The target was a DUF2794 domain-containing protein from Brevundimonas, possibly a single domain of it: MSMNPHETGPQIGPVFFDRRELDPILKVYGRMVAQGEWRDYAMAGHKDFAEFAVFRRTGDAPAYRIEKRPALQTRQGQWAVIGEGGQVLRRGRDLPQVLRVFDARRFQVVE

The starting design was an 88-residue minibinder: DIEELEEAAEARLERRVRAVRRIGGVGFGFEVEPGEDSVTFIFRFRRVSPDMSDDELAAAVERIGERLYDLSLSFVNRLWRRREAAAQ

Modelled complex:
């Protein structure tokens, strides 16, 4: 039942990712980097949400943003993947399920 | 080492910090930009060893990313505790 201290997000700061939340995100990120599709990421905490933004090239606008909004968890879900145009590509309560939007892109990249 | 990045970030909690490091066949860059009610970390990864396989690179990025998360969390906690103390 006890949580490892480094698996918990900040206690008094902005919304941030927990360690267990970041693990599946980093798995996706690492594979996309290895395939040459993504380069940088930005991880940010804000008052009402956290985000993990991925970039195809340094200095570009984000290719995707993975957003955590805890206030939405009892509604449509706190997790979303947002595309370059600001469109929500997938939202849900279960982070691994929301991240599956990136599985289809992996298949399309292989040439 | 990542511990050196943590020390650099702690010394400049309210200021922007940038660093570049290498671990094994992976190079990475680190930047933190604190805001008034936010904080942003920017991380860059590149393959340095051309012989590193995609699976090896992905695993290394995951491992280094987990350590960078620990640094990020420590920074956020210290920054906000400092700000909360200053508001008293």
């Amino acid at each position: 039942m006890s949580m490892n201290p480094h698996e918990t997000g900040p206690q008094i700061g902005p919304v941030f990712f927990d360690r267990r939340e970041l693990d599946p995100i980093l798995k996706v990120y690492g594979r996309m980097v290895a395939q040459g599709e993504w380069r940088d990421y930005a991880m940010a905490g804000h008052k009402d949400f956290a985000e993990f933004a991925v970039f195809r090239r340094t200095g570009d606008a984000p290719a995707y943003r993975i957003e955590k909004r805890p206030a939405l968890q009892t509604r449509q879900g706190q997790w979303a993947v947002i595309g370059e145009g600001g469109q929500v590509l997938r939202r849900g309560r279960d982070l691994p399920q929301v991240l599956r939007v990136f599985d289809a892109r992996r298949f399309q990249v292989v040439e | 080492d990542i511990e050196e990045l943590e020390e650099a970030a702690e010394a400049r909690l309210e200021r922007r910090v940038r660093a570049v490091r290498r671990i094994g066949g992976v190079g990475f860059g680190f930047e933190v930009e604190p805001g008034e009610d936010s904080v942003t970390f920017i991380f860059r990864f590149r393959r340095v060893s051309p012989d590193m396989s995609d699976d090896e690179l992905a695993a290394a990025v995951e491992r280094i990313g987990e350590r960078l998360y620990d640094l990020s969390l420590s920074f956020v906690n210290r920054l906000w505790r400092r700000r909360e103390a200053a508001a008293q």

The site comprised a target strand (R39 to G45), a neighbouring helical surface (R19 to A34) and a loop stretch (I12 to D18). The binder's second strand paired with the target strand through backbone hydrogen bonds from V39, F41 and F43, while its second helix ran across the helical surface and on to the loop. All structures and binding effects were computed, not measured, and may be mistaken. Each design was made from the best one so far, called the baseline, and compared with it. Mutations always refer to the binder.

In the model, D54N, Y69L and E84Q, all in the second helix, seemed to hurt binding. Binder Y69 had lain against target F16 through R19, L22 and M43, hydrogen bonding to the backbone of F17 and R19. Leucine, shorter and without a hydroxyl, retained only L22. Binder N54 still met target A34 and Q84 still grazed target I12, so the tyrosine was the likeliest source of the loss.

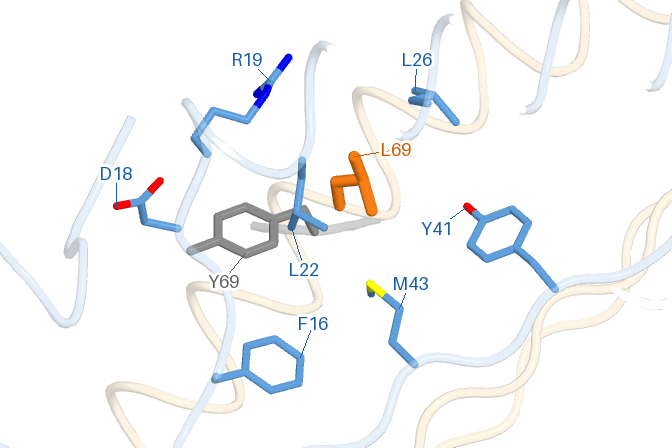
Y69L with target F16, R19, L22 and M43 among its neighbours; in all close-ups the old side chain is gray, the new one orange and target residues blue. Only one of the repeated predictions is pictured each time, with dashes for its possible hydrogen bonds; some don't hold up in repeat predictions, and the text doesn't count them.

L57M with E84H gave no predicted change in binding. At the start of the binder's second helix, methionine covered target A34 as leucine had, a conservative hydrophobic exchange. At the far end, histidine engaged target I12 more fully, while binder L73 and N77 lost contact with target P10. The baseline was kept.

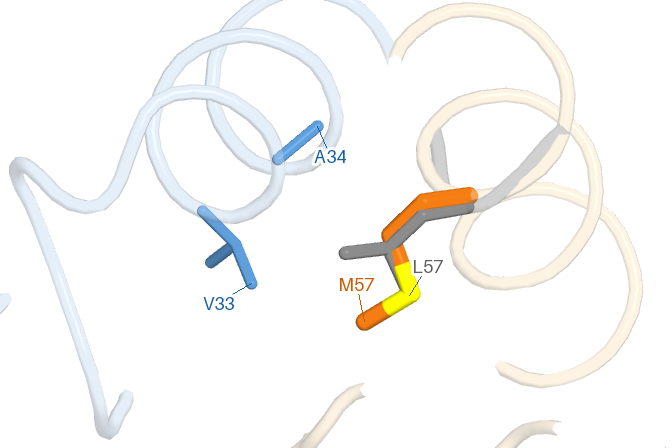
L57M beside target V33 and A34.

The variant carrying T40V, F41S and W80S was computed to be strongly affinity-lowering. In the binder's pairing strand, S41 kept the backbone bond to target M43 but lacked the ring that had rested on F16, and V40 only brushed target A44. In the helix, S80 gave up most of the tryptophan's contact with target I12, G13 and P14. Removing two large aromatic groups probably left too little nonpolar surface buried.

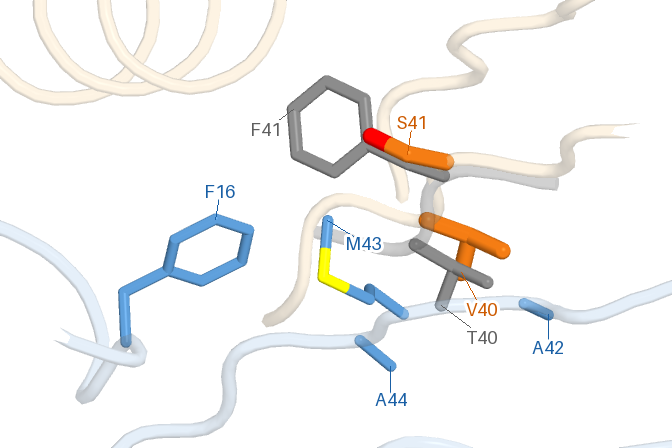
F41S and T40V near target F16, A42, M43 and A44.

F41L, E62L and V76I were expected to weaken binding. Binder L41 no longer reached target F16, despite being hydrophobic. In the helix, L62 lay against target L26 and K27 but could not form the glutamate's salt bridge to K27, and I76 held target P14 and F16 but not P10. Binder Y69 also lost part of its footprint, and no single cause could be separated out.

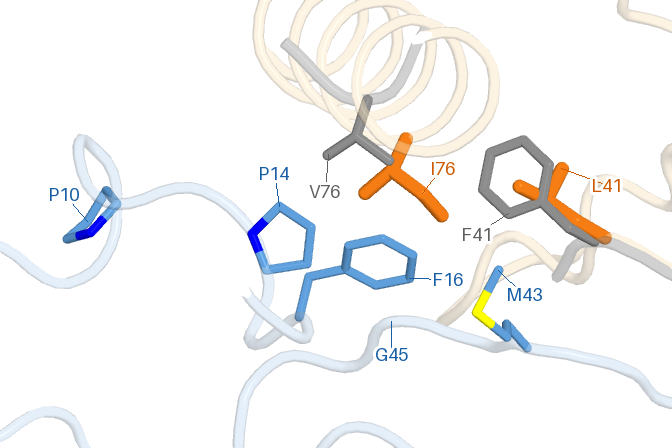
V76I and F41L with target P10, P14, F16, M43 and G45.

With D54L and E84Y, the target was predicted to be held equally tightly. Leucine met target A34 as aspartate had, while the tyrosine had no stable contact with the target. These two positions, at opposite ends of the binder's helix, appeared tolerant of quite different chemistry. Neither mutation was retained.

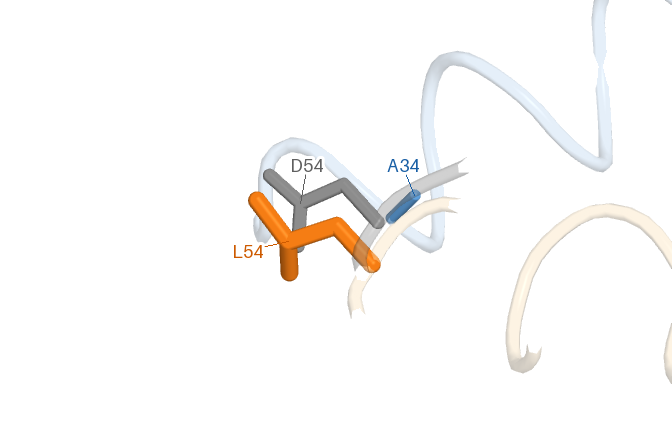
D54L next to target A34.

S38Y and E84F seemed to hurt modelled binding severely. In the loop before the binder's pairing strand, Y38 still contacted target H46, and F84 gained contact with target I12, but binder T40 lost target A44 and binder Y69 lost M43. Since other rings had been tolerated at position 84, bulk at position 38 was the more plausible cause, perhaps by disturbing the adjacent strand.

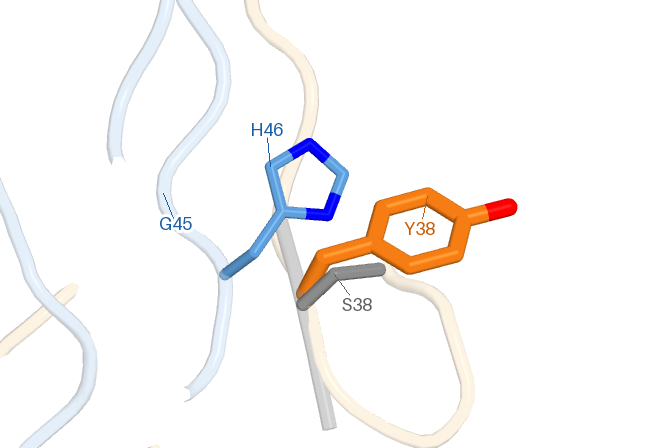
S38Y beside target G45 and H46.

S38Y, F41K and W80L made a far worse predicted binder. Binder K41 lost both the contact with target F16 and the backbone bond to M43, and the bond from binder V39 to target G45 also disappeared. Binder Y38 merely skimmed G45, and L80 left the target loop. A charge in a nonpolar position may have helped to unseat the strand, although all three mutations could have contributed.

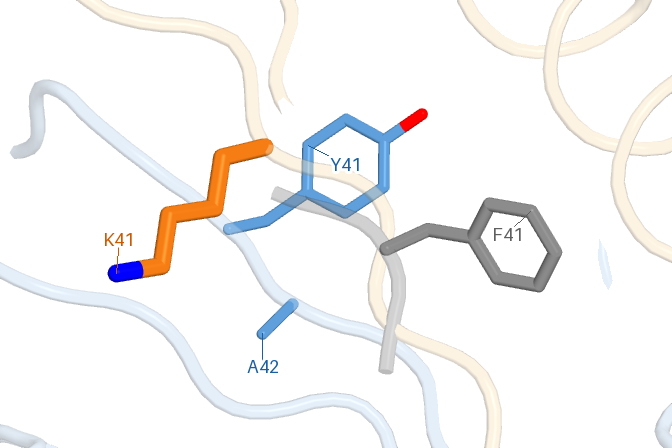
F41K near target Y41 and A42, with the old binder laid onto the new pose.

The M52L and E66R variant was computed to be affinity-enhancing and became the baseline. Binder E66, in the helix, had sat near the like-charged target D23, whereas arginine made only light contact with target R19, D23 and L26. Relief of that repulsion was a reasonable explanation. Loop position 52 had no persistent target contact with either side chain, but an indirect effect was not excluded.

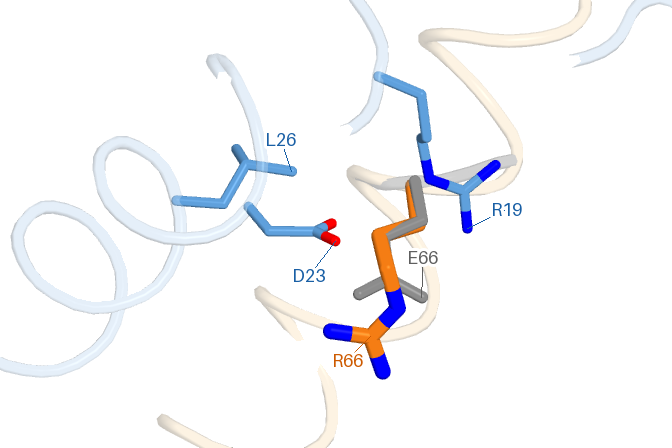
E66R with target R19, D23 and L26.

L57V and V76F were expected to weaken binding greatly. Binder V57 still touched target A34. Further along the helix, V76 had fitted against target P14 and F16, but the larger phenylalanine met only P14, and binder W80 lost target G13. The ring was probably too bulky for this spot, though shortening residue 57 may also have mattered.

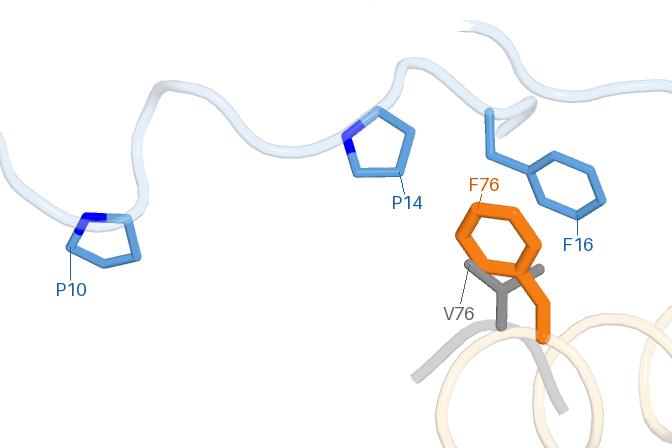
V76F against target P10, P14 and F16.

With V39A, D70F and S74L, the target was predicted to be held much more weakly. Strand residue A39 kept its backbone bond to target G45 and now touched F16, but binder S38 and T40 lost target H46 and A44. In the helix, F70 traded a salt bridge with target R19 for contact with D18, R19 and L22, while position 74 stayed out of the interface. The added contacts apparently did not make up for the lost charge pair or the loosened strand.

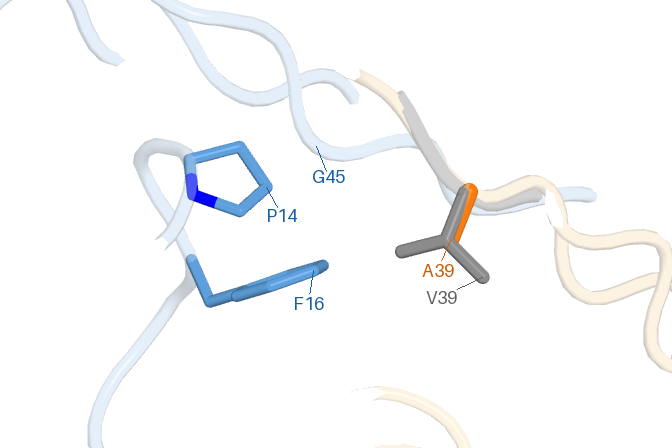
V39A near target P14, F16 and G45.

R15E, L73M and R82L seemed to help modelled binding, and all were carried into the baseline. Binder L73 had only grazed target P10 and F16, whereas the flexible methionine settled against F16. Binder D37 gained a backbone bond to target K47, although binder Y69 and S72 lost F16. Positions 15 and 82, in the first and second helices, made no lasting target contact, so any contribution from them was presumably through the binder's fold or net charge.

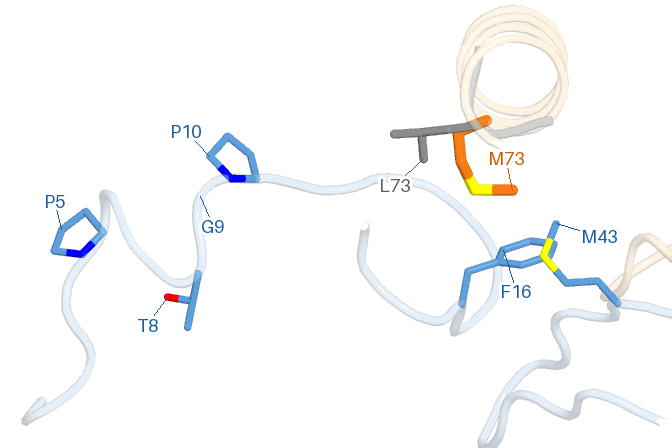
L73M with target P10, F16 and M43 among the surrounding residues.

F45W with A58S gave no predicted change in binding. At the end of the binder's pairing strand, tryptophan replaced a glancing contact with packing against target Y29 and Y41 and hydrogen bonds to Y29 and D40. In the helix, S58 stayed on target G30 and bonded to the backbone of R31. New hydrogen bonds may only repay the cost of displacing water, and the baseline stood.

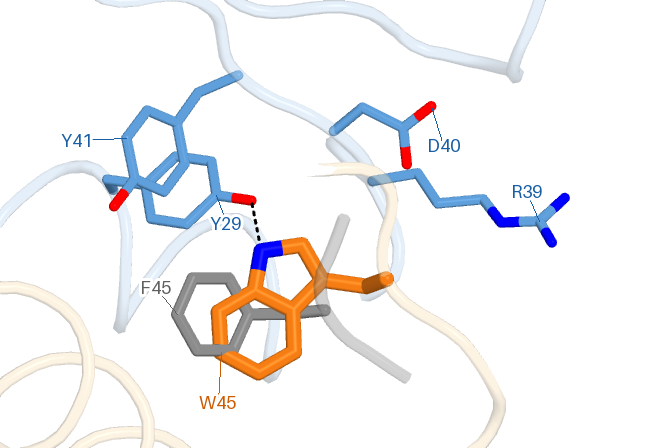
F45W with target Y29, R39, D40 and Y41.

The E62N and Y69R variant was computed to be strongly affinity-lowering. Binder R69 formed a salt bridge with target D23 and reached L22 and L26, but it forfeited the tyrosine's bonds to the target backbone and brought a positive charge close to target R19. Binder N62 kept only a faint contact with target K27. The new ion pair seemed a poor substitute for the ring and its hydroxyl.

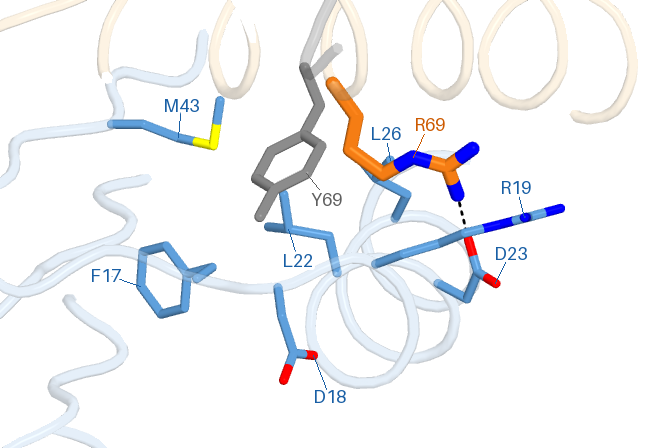
Y69R among target F17, D18, R19, L22, D23, L26 and M43.

P34V and M73L were expected to improve binding, and both entered the baseline. The restored leucine lay on target F16 as methionine had, which cast doubt on methionine as the source of the earlier gain. Binder V34, in the first strand, had no stable target contact, but F28 of that strand now met target Y29 and Y41, and binder Y69 regained F16. Valine suits a strand better than proline and may have improved the binder's sheet, though it was not tested alone.

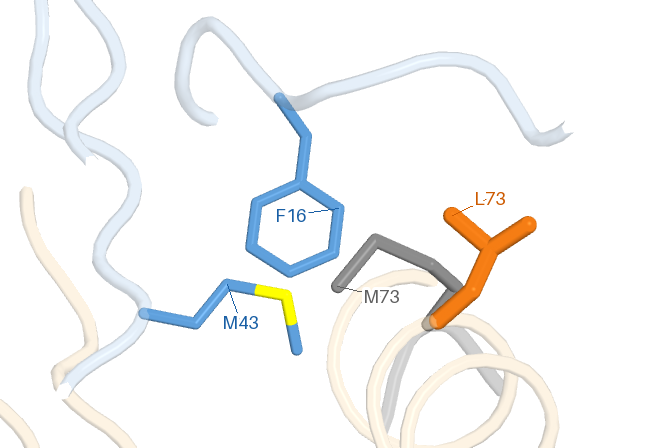
M73L beside target F16 and M43.

With F41M, R44N and E84T, the target was predicted to be held far more weakly. Binder M41 preserved the contacts with target F16 and M43, N44 still touched target D40, and T84 lost target I12. Elsewhere, binder F28 left target Y29 and Y41, and binder D37 lost its bond to K47. Contacts at the mutated positions did not explain so large a drop.

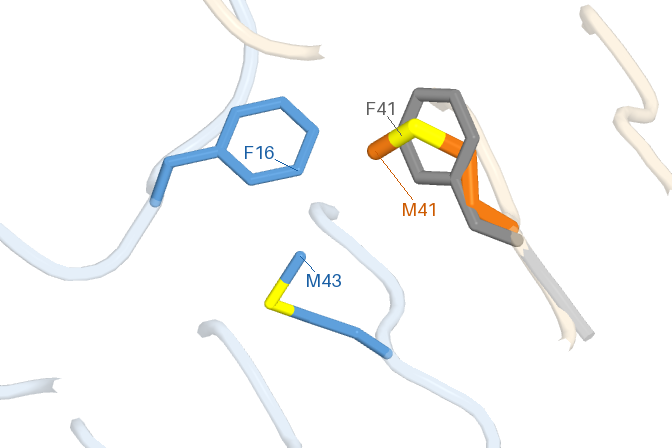
F41M with target F16 and M43.

F28L and Y69D seemed to hurt modelled binding badly. Binder L28 no longer reached target Y29 and Y41. Binder D69 hydrogen bonded to target Y41 and contacted L22, L26 and M43, but abandoned the stretch from F16 to R19. A carboxylate among these nonpolar side chains was probably costly, on top of the loss of both aromatic rings.

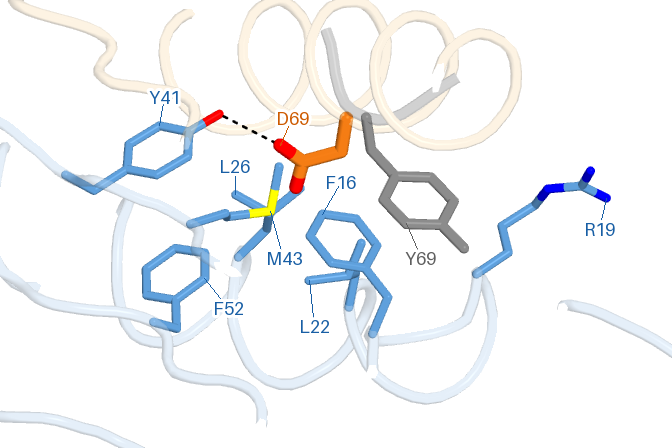
Y69D with target F16, R19, L22, L26, Y41, M43 and F52.

D37M, F41W and Y69Q made a much worse predicted binder. In the binder's loop, M37 lost the backbone bond to target K47. Binder W41 stayed paired with target M43 but missed F16, suggesting that a larger ring did not fit the same way. Binder Q69 retained only target L22, so a polar side chain again failed to reproduce the tyrosine's bonds.

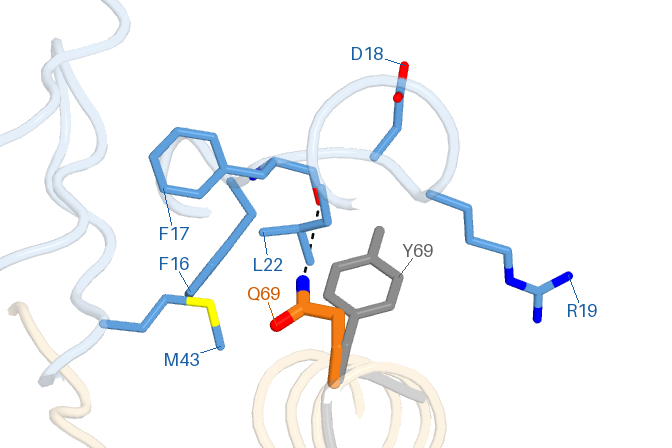
Y69Q near target F16, F17, D18, R19, L22 and M43.

The best design overall was the baseline obtained with P34V and M73L. It differed from the start by R15E, P34V, M52L, E66R and R82L, had a confidently modelled interface, and was predicted to bind far better: DIEELEEAAEARLEERVRAVRRIGGVGFGFEVEVGEDSVTFIFRFRRVSPDLSDDELAAAVERIGRRLYDLSLSFVNRLWRLREAAAQ

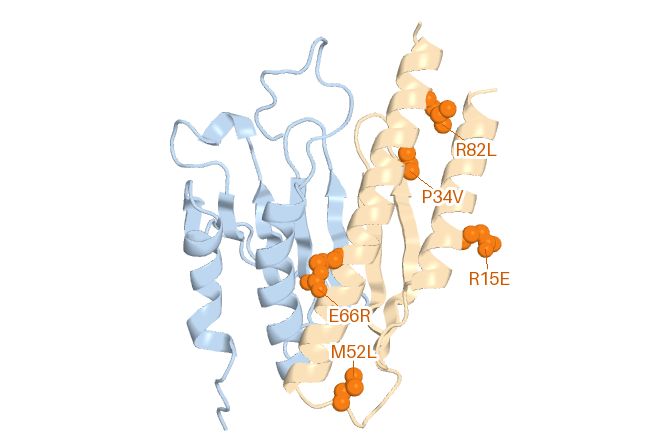
The final complex, with the target in pale blue, the binder in pale orange and side chains that differ from the start as orange spheres.

For this target, the predictions favored a binder strand paired with target Y41, M43 and G45, extended by a backbone bond to K47, with a small residue at binder position 38 and phenylalanine at 41. In the helix they favored tyrosine at 69, which combined broad packing with hydrogen bonds to the target backbone. Every design that replaced binder F41 or Y69 was predicted to bind worse, although each carried other mutations too. The preferred binder side chains around the target loop were leucine or methionine at 73, a compact valine at 76 and tryptophan at 80, with phenylalanine at 28 covering target Y29 and Y41.

The predictions also favored acidic binder residues at 62 and 70, opposite target K27 and R19, and arginine over glutamate at 66, near target D23. Binder positions 54 and 84 appeared permissive, and extra hydrogen bonds at 45 and 58 brought no computed gain. The changes to avoid, on this evidence, were added bulk at binder positions 38 and 76, a charge at 41 or 69, and removal of the aromatic side chains that lay along the interface.